The binder covers a surface of NAD(P)H-dependent oxidoreductase subunit E, from Bacillota, that has two neighboring parts: a hydrophobic patch of loops and strands, and a largely helical face. Both also carry charged side chains.

Target sequence: MMNNYSDKMVDHVCSKHSYDSVNLLPILQELQEESTGNYISEFTAREVAKTLGITESRVYDVVTYFSALSSEPRGENIIQICNSTTCNINSNRDLIAWFENALGIEMGETTPDQKFSLIYTHCIGACDLSPAVRINHDVYGNLTEEQVNELVQARRNEHATSKVY

Starting minibinder, 84 residues: SREEVRELVERFKEKVREALKEGDDERLKEIAEEFSDLFSKALGISKFQGKFLVREHLFLIKKLGAESVEEVFAYLDYQVEKIQ

Computed backbone of the complex, before any changes:
Amino acid sequence: MMNNYSDKMVDHVCSKHSYDSVNLLPILQELQEESTGNYISEFTAREVAKTLGITESRVYDVVTYFSALSSEPRGENIIQICNSTTCNINSNRDLIAWFENALGIEMGETTPDQKFSLIYTHCIGACDLSPAVRINHDVYGNLTEEQVNELVQARRNEHATSKVY
Amino acid sequence: SREEVRELVERFKEKVREALKEGDDERLKEIAEEFSDLFSKALGISKFQGKFLVREHLFLIKKLGAESVEEVFAYLDYQVEKIQ
């Protein structure tokens, strides 16, 4: 996996947001989505801080606390399951096992083809939606094992199968 | 329409700002419930997605602190634009 973002790319994205630090979250999200490895590297974080005139500490706080951002290389599809005690009572353990089985990996891992990462996320106060999973920006609730398999299949074949019908 | 969504987002922001000034956590829950349905309908997304959208942003405000509210609102604008 390559951390391959130039200072020109950081400047370009920051310029699209008027170099205004109020847009820190959109800037980081866009940089992550365009990066190799789907994450915010230490280099990218430092360049953003420099370009926006804010501290590196501020940027790291945002990357750490915002679940849609990652400081480590991830697959194209980031599958996030809440690990709070409340969500475990609502059978998130079954949900984790279903994803692990469908993906052939354990929680915390990335598939060899770099298509999927399965990770925990912080509770965001949506335990009444449990069992729920976030895949990138999409949220799914009340999933069955069959539906988990269908979601994984669809994403695994995204370019090949979206046009078959 | 895009204009209808923009007005809805601005109304949401105004109500959240007011509730935060007053420290009214119960009001924030009422706002979250009301606007989850409104965003779902206006953006043409599922009720789950609408509820998650609102709760994630309110949770971020609480996690990052009230001084970050405008940064979270800028992220909301970005997400709404992507959905449209």

Binder helix 3 lies across the target's Ile124, Leu129 and Val139 and reaches Tyr65 and Phe66, while helix 4 covers the target's Val22, Pro26 and Gln29. Every structure and outcome here comes from computation, with no laboratory measurement behind it. Each variant is made from the running best, initially the starting design, and only improvements are carried forward.

Q: Does the K63T+S68Y+Y78R variant bind better or worse than the running best?

A: Far worse, by prediction. In the starting binder, Lys63 on helix 3 rests on target Tyr65, Ser68 in the following loop hydrogen-bonds to target Arg58, and Tyr78 on helix 4 covers target Pro26 and Gln29. The variant cannot be placed reliably, and no single mutation can be blamed.

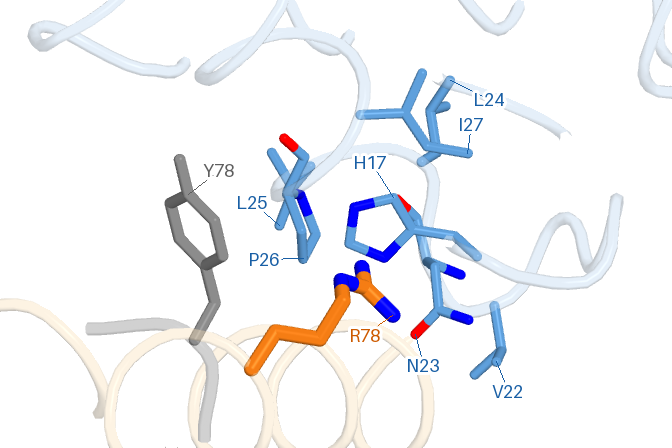
Y78R, overlaid on the earlier pose near target Asn23, Leu25 and Pro26, with the old side chain gray, the new one orange and target residues blue. In every panel, a dashed line is a polar contact in that particular model; only those that persist from model to model count as bonds in the text.

Q: Which bin does K82R belong in: stronger binder, weaker binder, or no change?

A: Stronger binder, as modelled. On helix 4, arginine keeps lysine's salt bridge to target Glu33 and adds packing and a hydrogen bond with target His137. Its broad guanidinium group probably lets it serve both partners at once. K82R joins the running best.

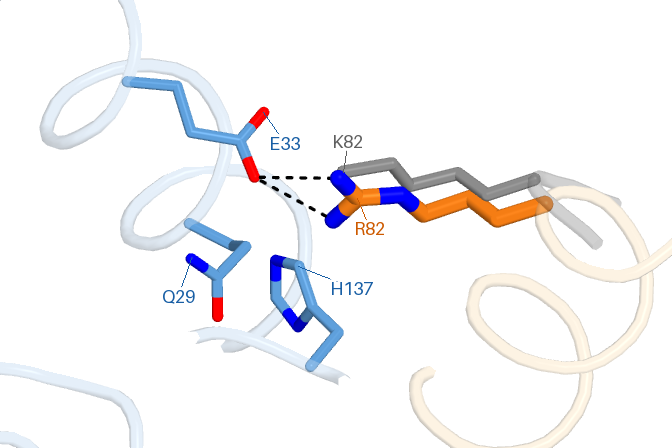
K82R beside target Gln29, Glu33 and His137.

Q: Does Y78G help or hurt?

A: It hurts predicted binding badly. The binder's tyrosine lies over target Pro26, Gln29 and Glu30, and with glycine no dependable arrangement emerges. Glycine offers no side chain for packing, and its flexibility may also loosen helix 4.

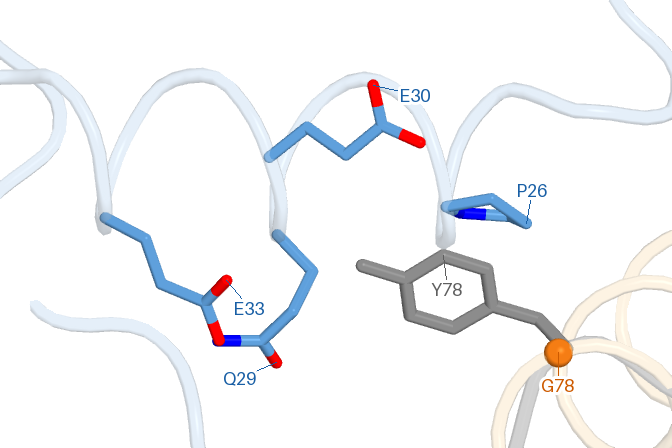
Y78G, overlaid on the earlier pose near target Pro26, Gln29 and Glu30.

Q: Would you say F59V makes a better or a worse binder?

A: Neither; computed binding stays comparable. Valine touches target Ile124 from helix 3 just as phenylalanine does, suggesting that a smaller hydrophobic group suffices here. The running best keeps Phe59.

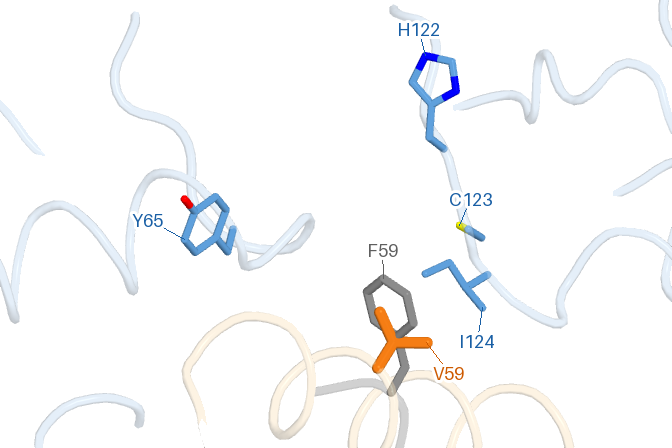
F59V beside target Tyr65, His122, Cys123 and Ile124.

Q: Should Q49Y+S68K+E70V go into the affinity-maturation round?

A: No; it is predicted to undermine binding severely. Binder Gln49 on helix 3 and Glu70 on helix 4 only graze target Val139 and Val22, respectively, while binder Ser68 hydrogen-bonds to target Arg58. A lysine could repel that arginine, but the variant's placement is uncertain and the three effects cannot be separated.

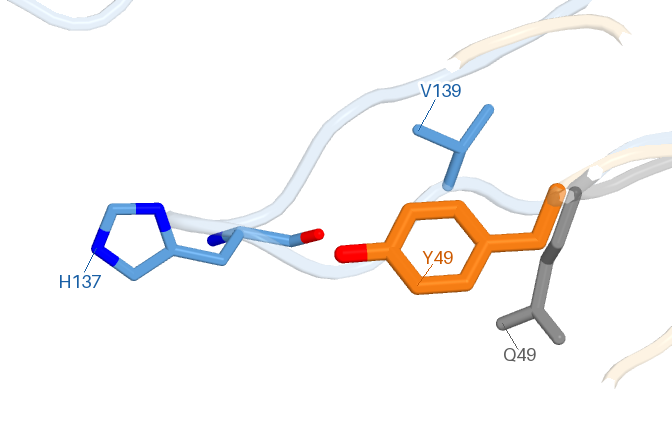
Q49Y, overlaid on the earlier pose near target His137 and Val139.

Q: Suppose we are thinking of ordering F52L. Does it bind better or worse than the running best?

A: Worse; predicted binding drops steeply. Binder Phe52, on helix 3, sits against target Ile124, Arg134 and Val139, and leucine yields no convincing complex. Hydrophobic character alone appears insufficient, perhaps because this patch needs a broad, flat ring.

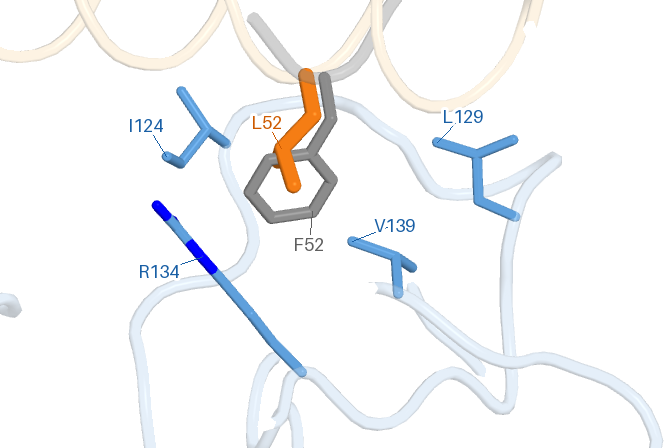
F52L among target Ile124, Leu129, Arg134 and Val139.

Q: How would you sort S68Q: stronger, weaker, or no change?

A: Weaker, in the prediction. Glutamine in the binder's loop hydrogen-bonds to target Arg58 just as serine does, so the contacts do not explain the decline.

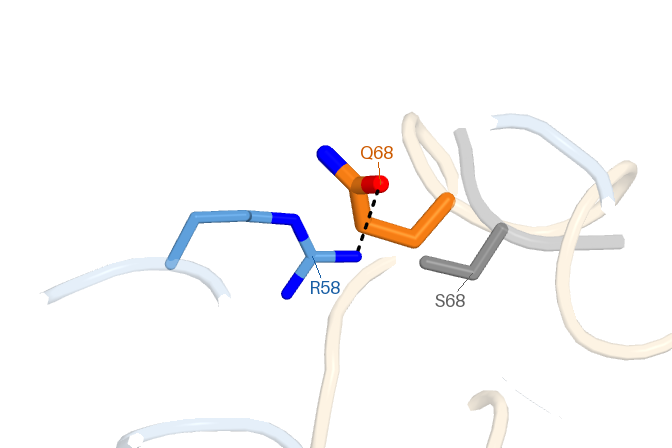
S68Q beside target Arg58.

Q: Is Y78H a help or a hindrance?

A: A large hindrance to modelled binding. Histidine still meets target Pro26 but gives up Gln29 and Glu30, and binder Tyr75 loses its own contact with that proline. The smaller, more polar ring seems unable to span this face.

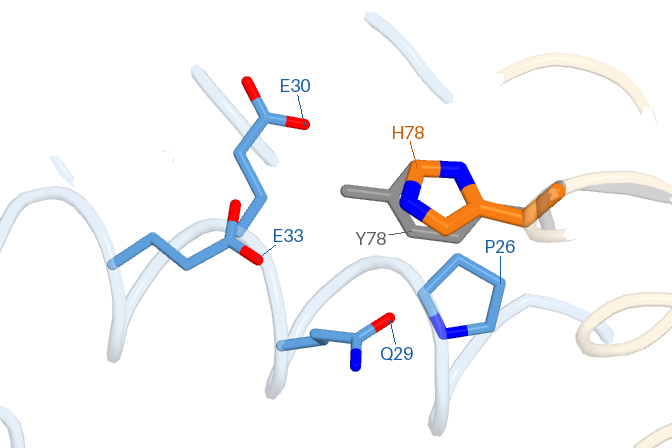
Y78H beside target Pro26, Gln29, Glu30 and Glu33.

Q: Can you judge whether A74F gives a better or a worse binder?

A: A much worse binder is predicted. The alanine on helix 4 tucks against target Val22, whereas the phenylalanine variant finds no trustworthy fit. A space that suits a methyl group may be too tight for a ring.

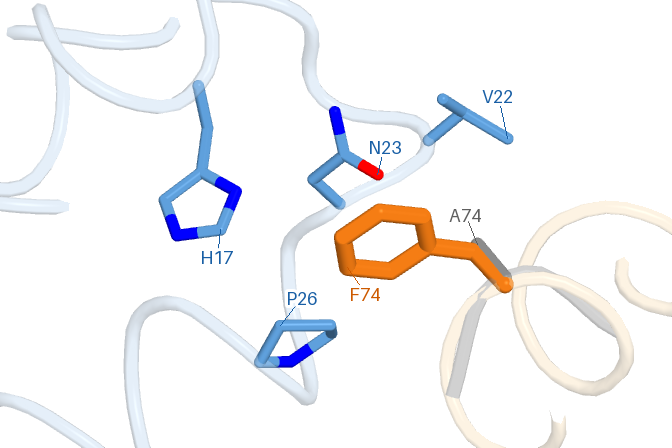
A74F, overlaid on the earlier pose near target Val22, Asn23 and Pro26.

Q: Does E56K belong in the affinity-maturation round?

A: No; expected binding falls sharply. Binder Glu56, on helix 3, leans on target Phe66 and forms a salt bridge with target Arg134. With lysine, the binder's position is unresolved. The likely cause is that charge reversal turns attraction into repulsion.

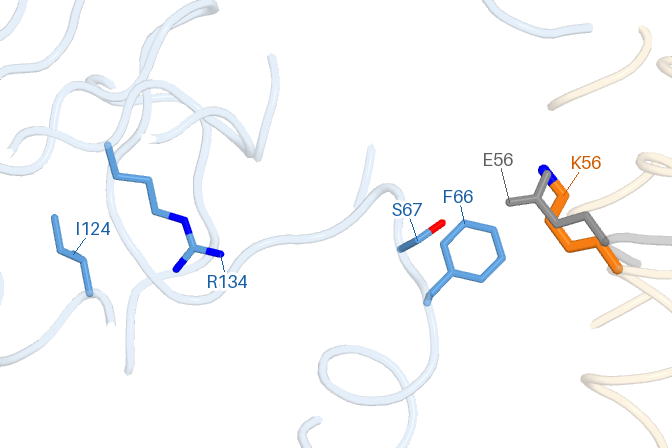
E56K near target Phe66, Ile124 and Arg134.

Q: If we order K51L+K63I+E70G, should we expect better or worse binding?

A: Worse; computed binding drops. The new residues keep the old contacts: binder position 51 on helix 3 meets target Leu129, 63 meets target Tyr65, and 70 brushes target Val22. Elsewhere, binder Tyr75 gains contact with target Gln29, while binder Arg82 loses its hydrogen bond to target His137. That loss may contribute, but it cannot be traced to one mutation.

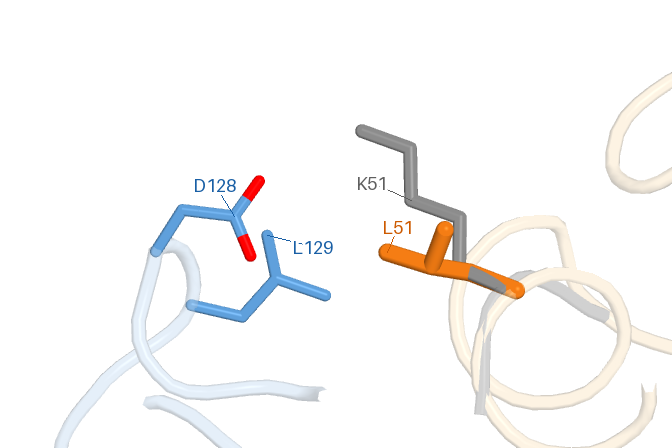
K51L beside target Asp128 and Leu129.

Q: Stronger binder, weaker binder, or no change: where does K51R+S68H+Y78W go?

A: Stronger binder, by prediction. Binder Arg51 keeps target Leu129 and adds Ala126 and a salt bridge to Asp128. Binder His68 retains the hydrogen bond to target Arg58 and also lies against it. Binder Trp78 covers the same residues as tyrosine and adds a hydrogen bond to target Glu30, plausibly through its indole NH.

Meanwhile, binder Gln49 settles against target Val139 and bonds to the backbone of target His137, although binder Arg82 loses its hydrogen bond to that histidine. All three mutations enter the running best, with their individual shares unknown.

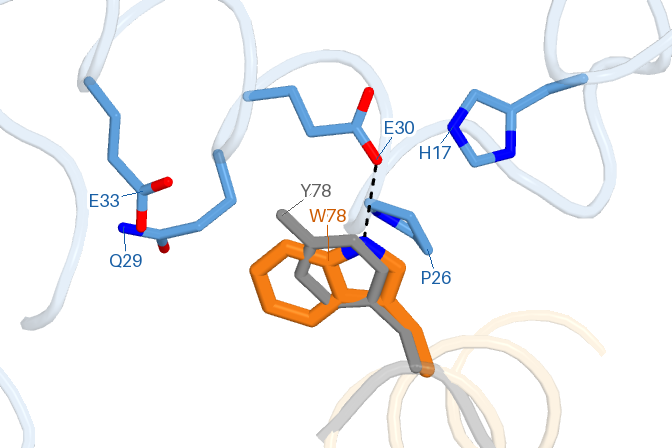
Y78W beside target Pro26, Gln29, Glu30 and Glu33.

Q: Will Q49K help or hurt?

A: Neither, as modelled. Lysine gives up glutamine's hydrogen bonds to the backbone of target His137 and Val139 and only skims that valine, while binder Phe59 picks up contact with target Ile124. Those bonds may be worth little, or the added packing may compensate. Gln49 stays in the binder.

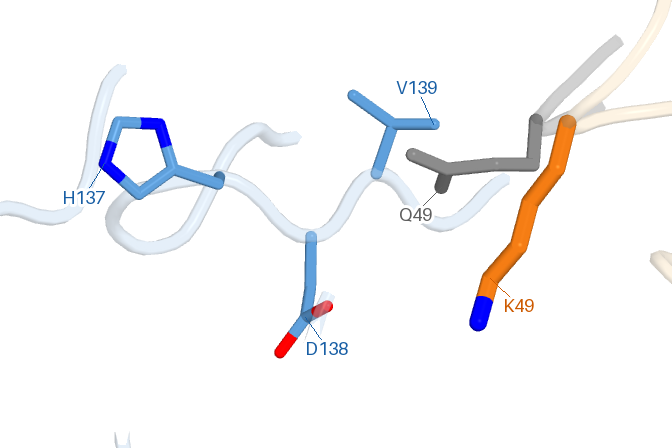
Q49K near target His137, Asp138 and Val139.

Q: Does F52M turn this into a better or a worse binder?

A: A far worse one, the computation says. Methionine keeps target Ile124 and Val139 and adds Gly125 and Ala126, but leaves Arg134. Binder Gln49 also loses its hold on target His137 and Val139. As with leucine, an aliphatic chain seems a poor substitute for the ring.

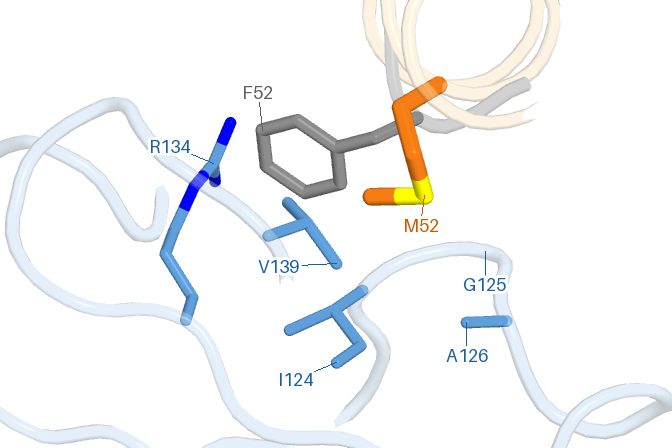
F52M among target Ile124, Gly125, Ala126, Arg134 and Val139.

Q: Should we take F52W into affinity maturation?

A: Yes; it is predicted to boost binding. Tryptophan preserves the contacts with target Ile124, Arg134 and Val139 and extends to Thr121, Ala126 and Ala132. Binder Phe59 gains target Ile124, while binder Phe48 lets go of target Leu129. The larger aromatic surface probably fills the patch more completely, which fits the losses with leucine and methionine. F52W is carried forward.

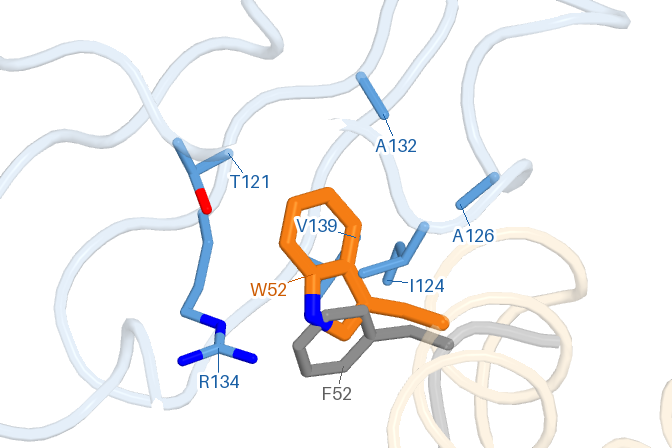
F52W among target Thr121, Ile124, Ala126, Ala132, Arg134 and Val139.

Q: Would K63V+H68Q+W78R bind better or worse than the running best?

A: Much worse, according to the prediction. The mutations replace the binder's lysine against target Tyr65, its histidine against target Arg58, and its tryptophan across target Pro26, Gln29 and Glu30. No reliable complex results. Losing the large ring fits the other results at binder position 78, though this variant does not isolate it.

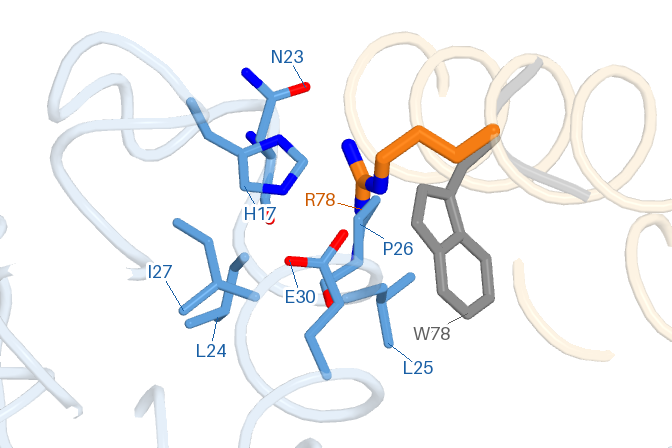
W78R, overlaid on the earlier pose near target Leu25, Pro26 and Glu30.

The best design overall is K51R+F52W+S68H+Y78W+K82R, predicted to bind far better than the start, with a confidently modelled interface.

Final sequence: SREEVRELVERFKEKVREALKEGDDERLKEIAEEFSDLFSKALGISKFQGRWLVREHLFLIKKLGAEHVEEVFAYLDWQVERIQ

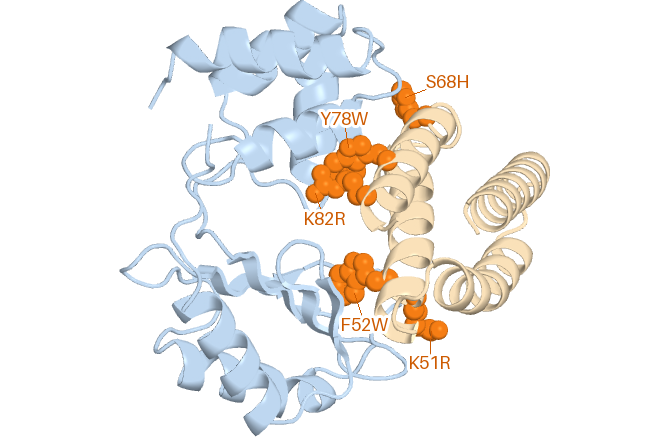
The whole final complex, with the target pale blue, the binder pale orange and the side chains that differ from the start as orange spheres.

What, then, does this target want? The predictions favor two large aromatic anchors on the binder: tryptophan at 52, against target Ile124, Arg134 and Val139, and tyrosine or tryptophan at 78, across target Pro26, Gln29 and Glu30. Binder Leu60 and Tyr75, never varied, add packing on target Phe66.

Around the anchors, the favored design matches charges: binder Glu56 with target Arg134, binder Arg51 and Arg55 with target Asp128, binder Glu71 with target Arg58, and binder Arg82, preferred over lysine, with target Glu33. Serine or histidine suits binder position 68, and there is latitude for valine at 59 or lysine at 49.

The predictions argue against giving the binder leucine or methionine at 52, glycine or histidine at 78, a positive charge at 56, glutamine at 68, or a bulky ring in place of the alanine at 74.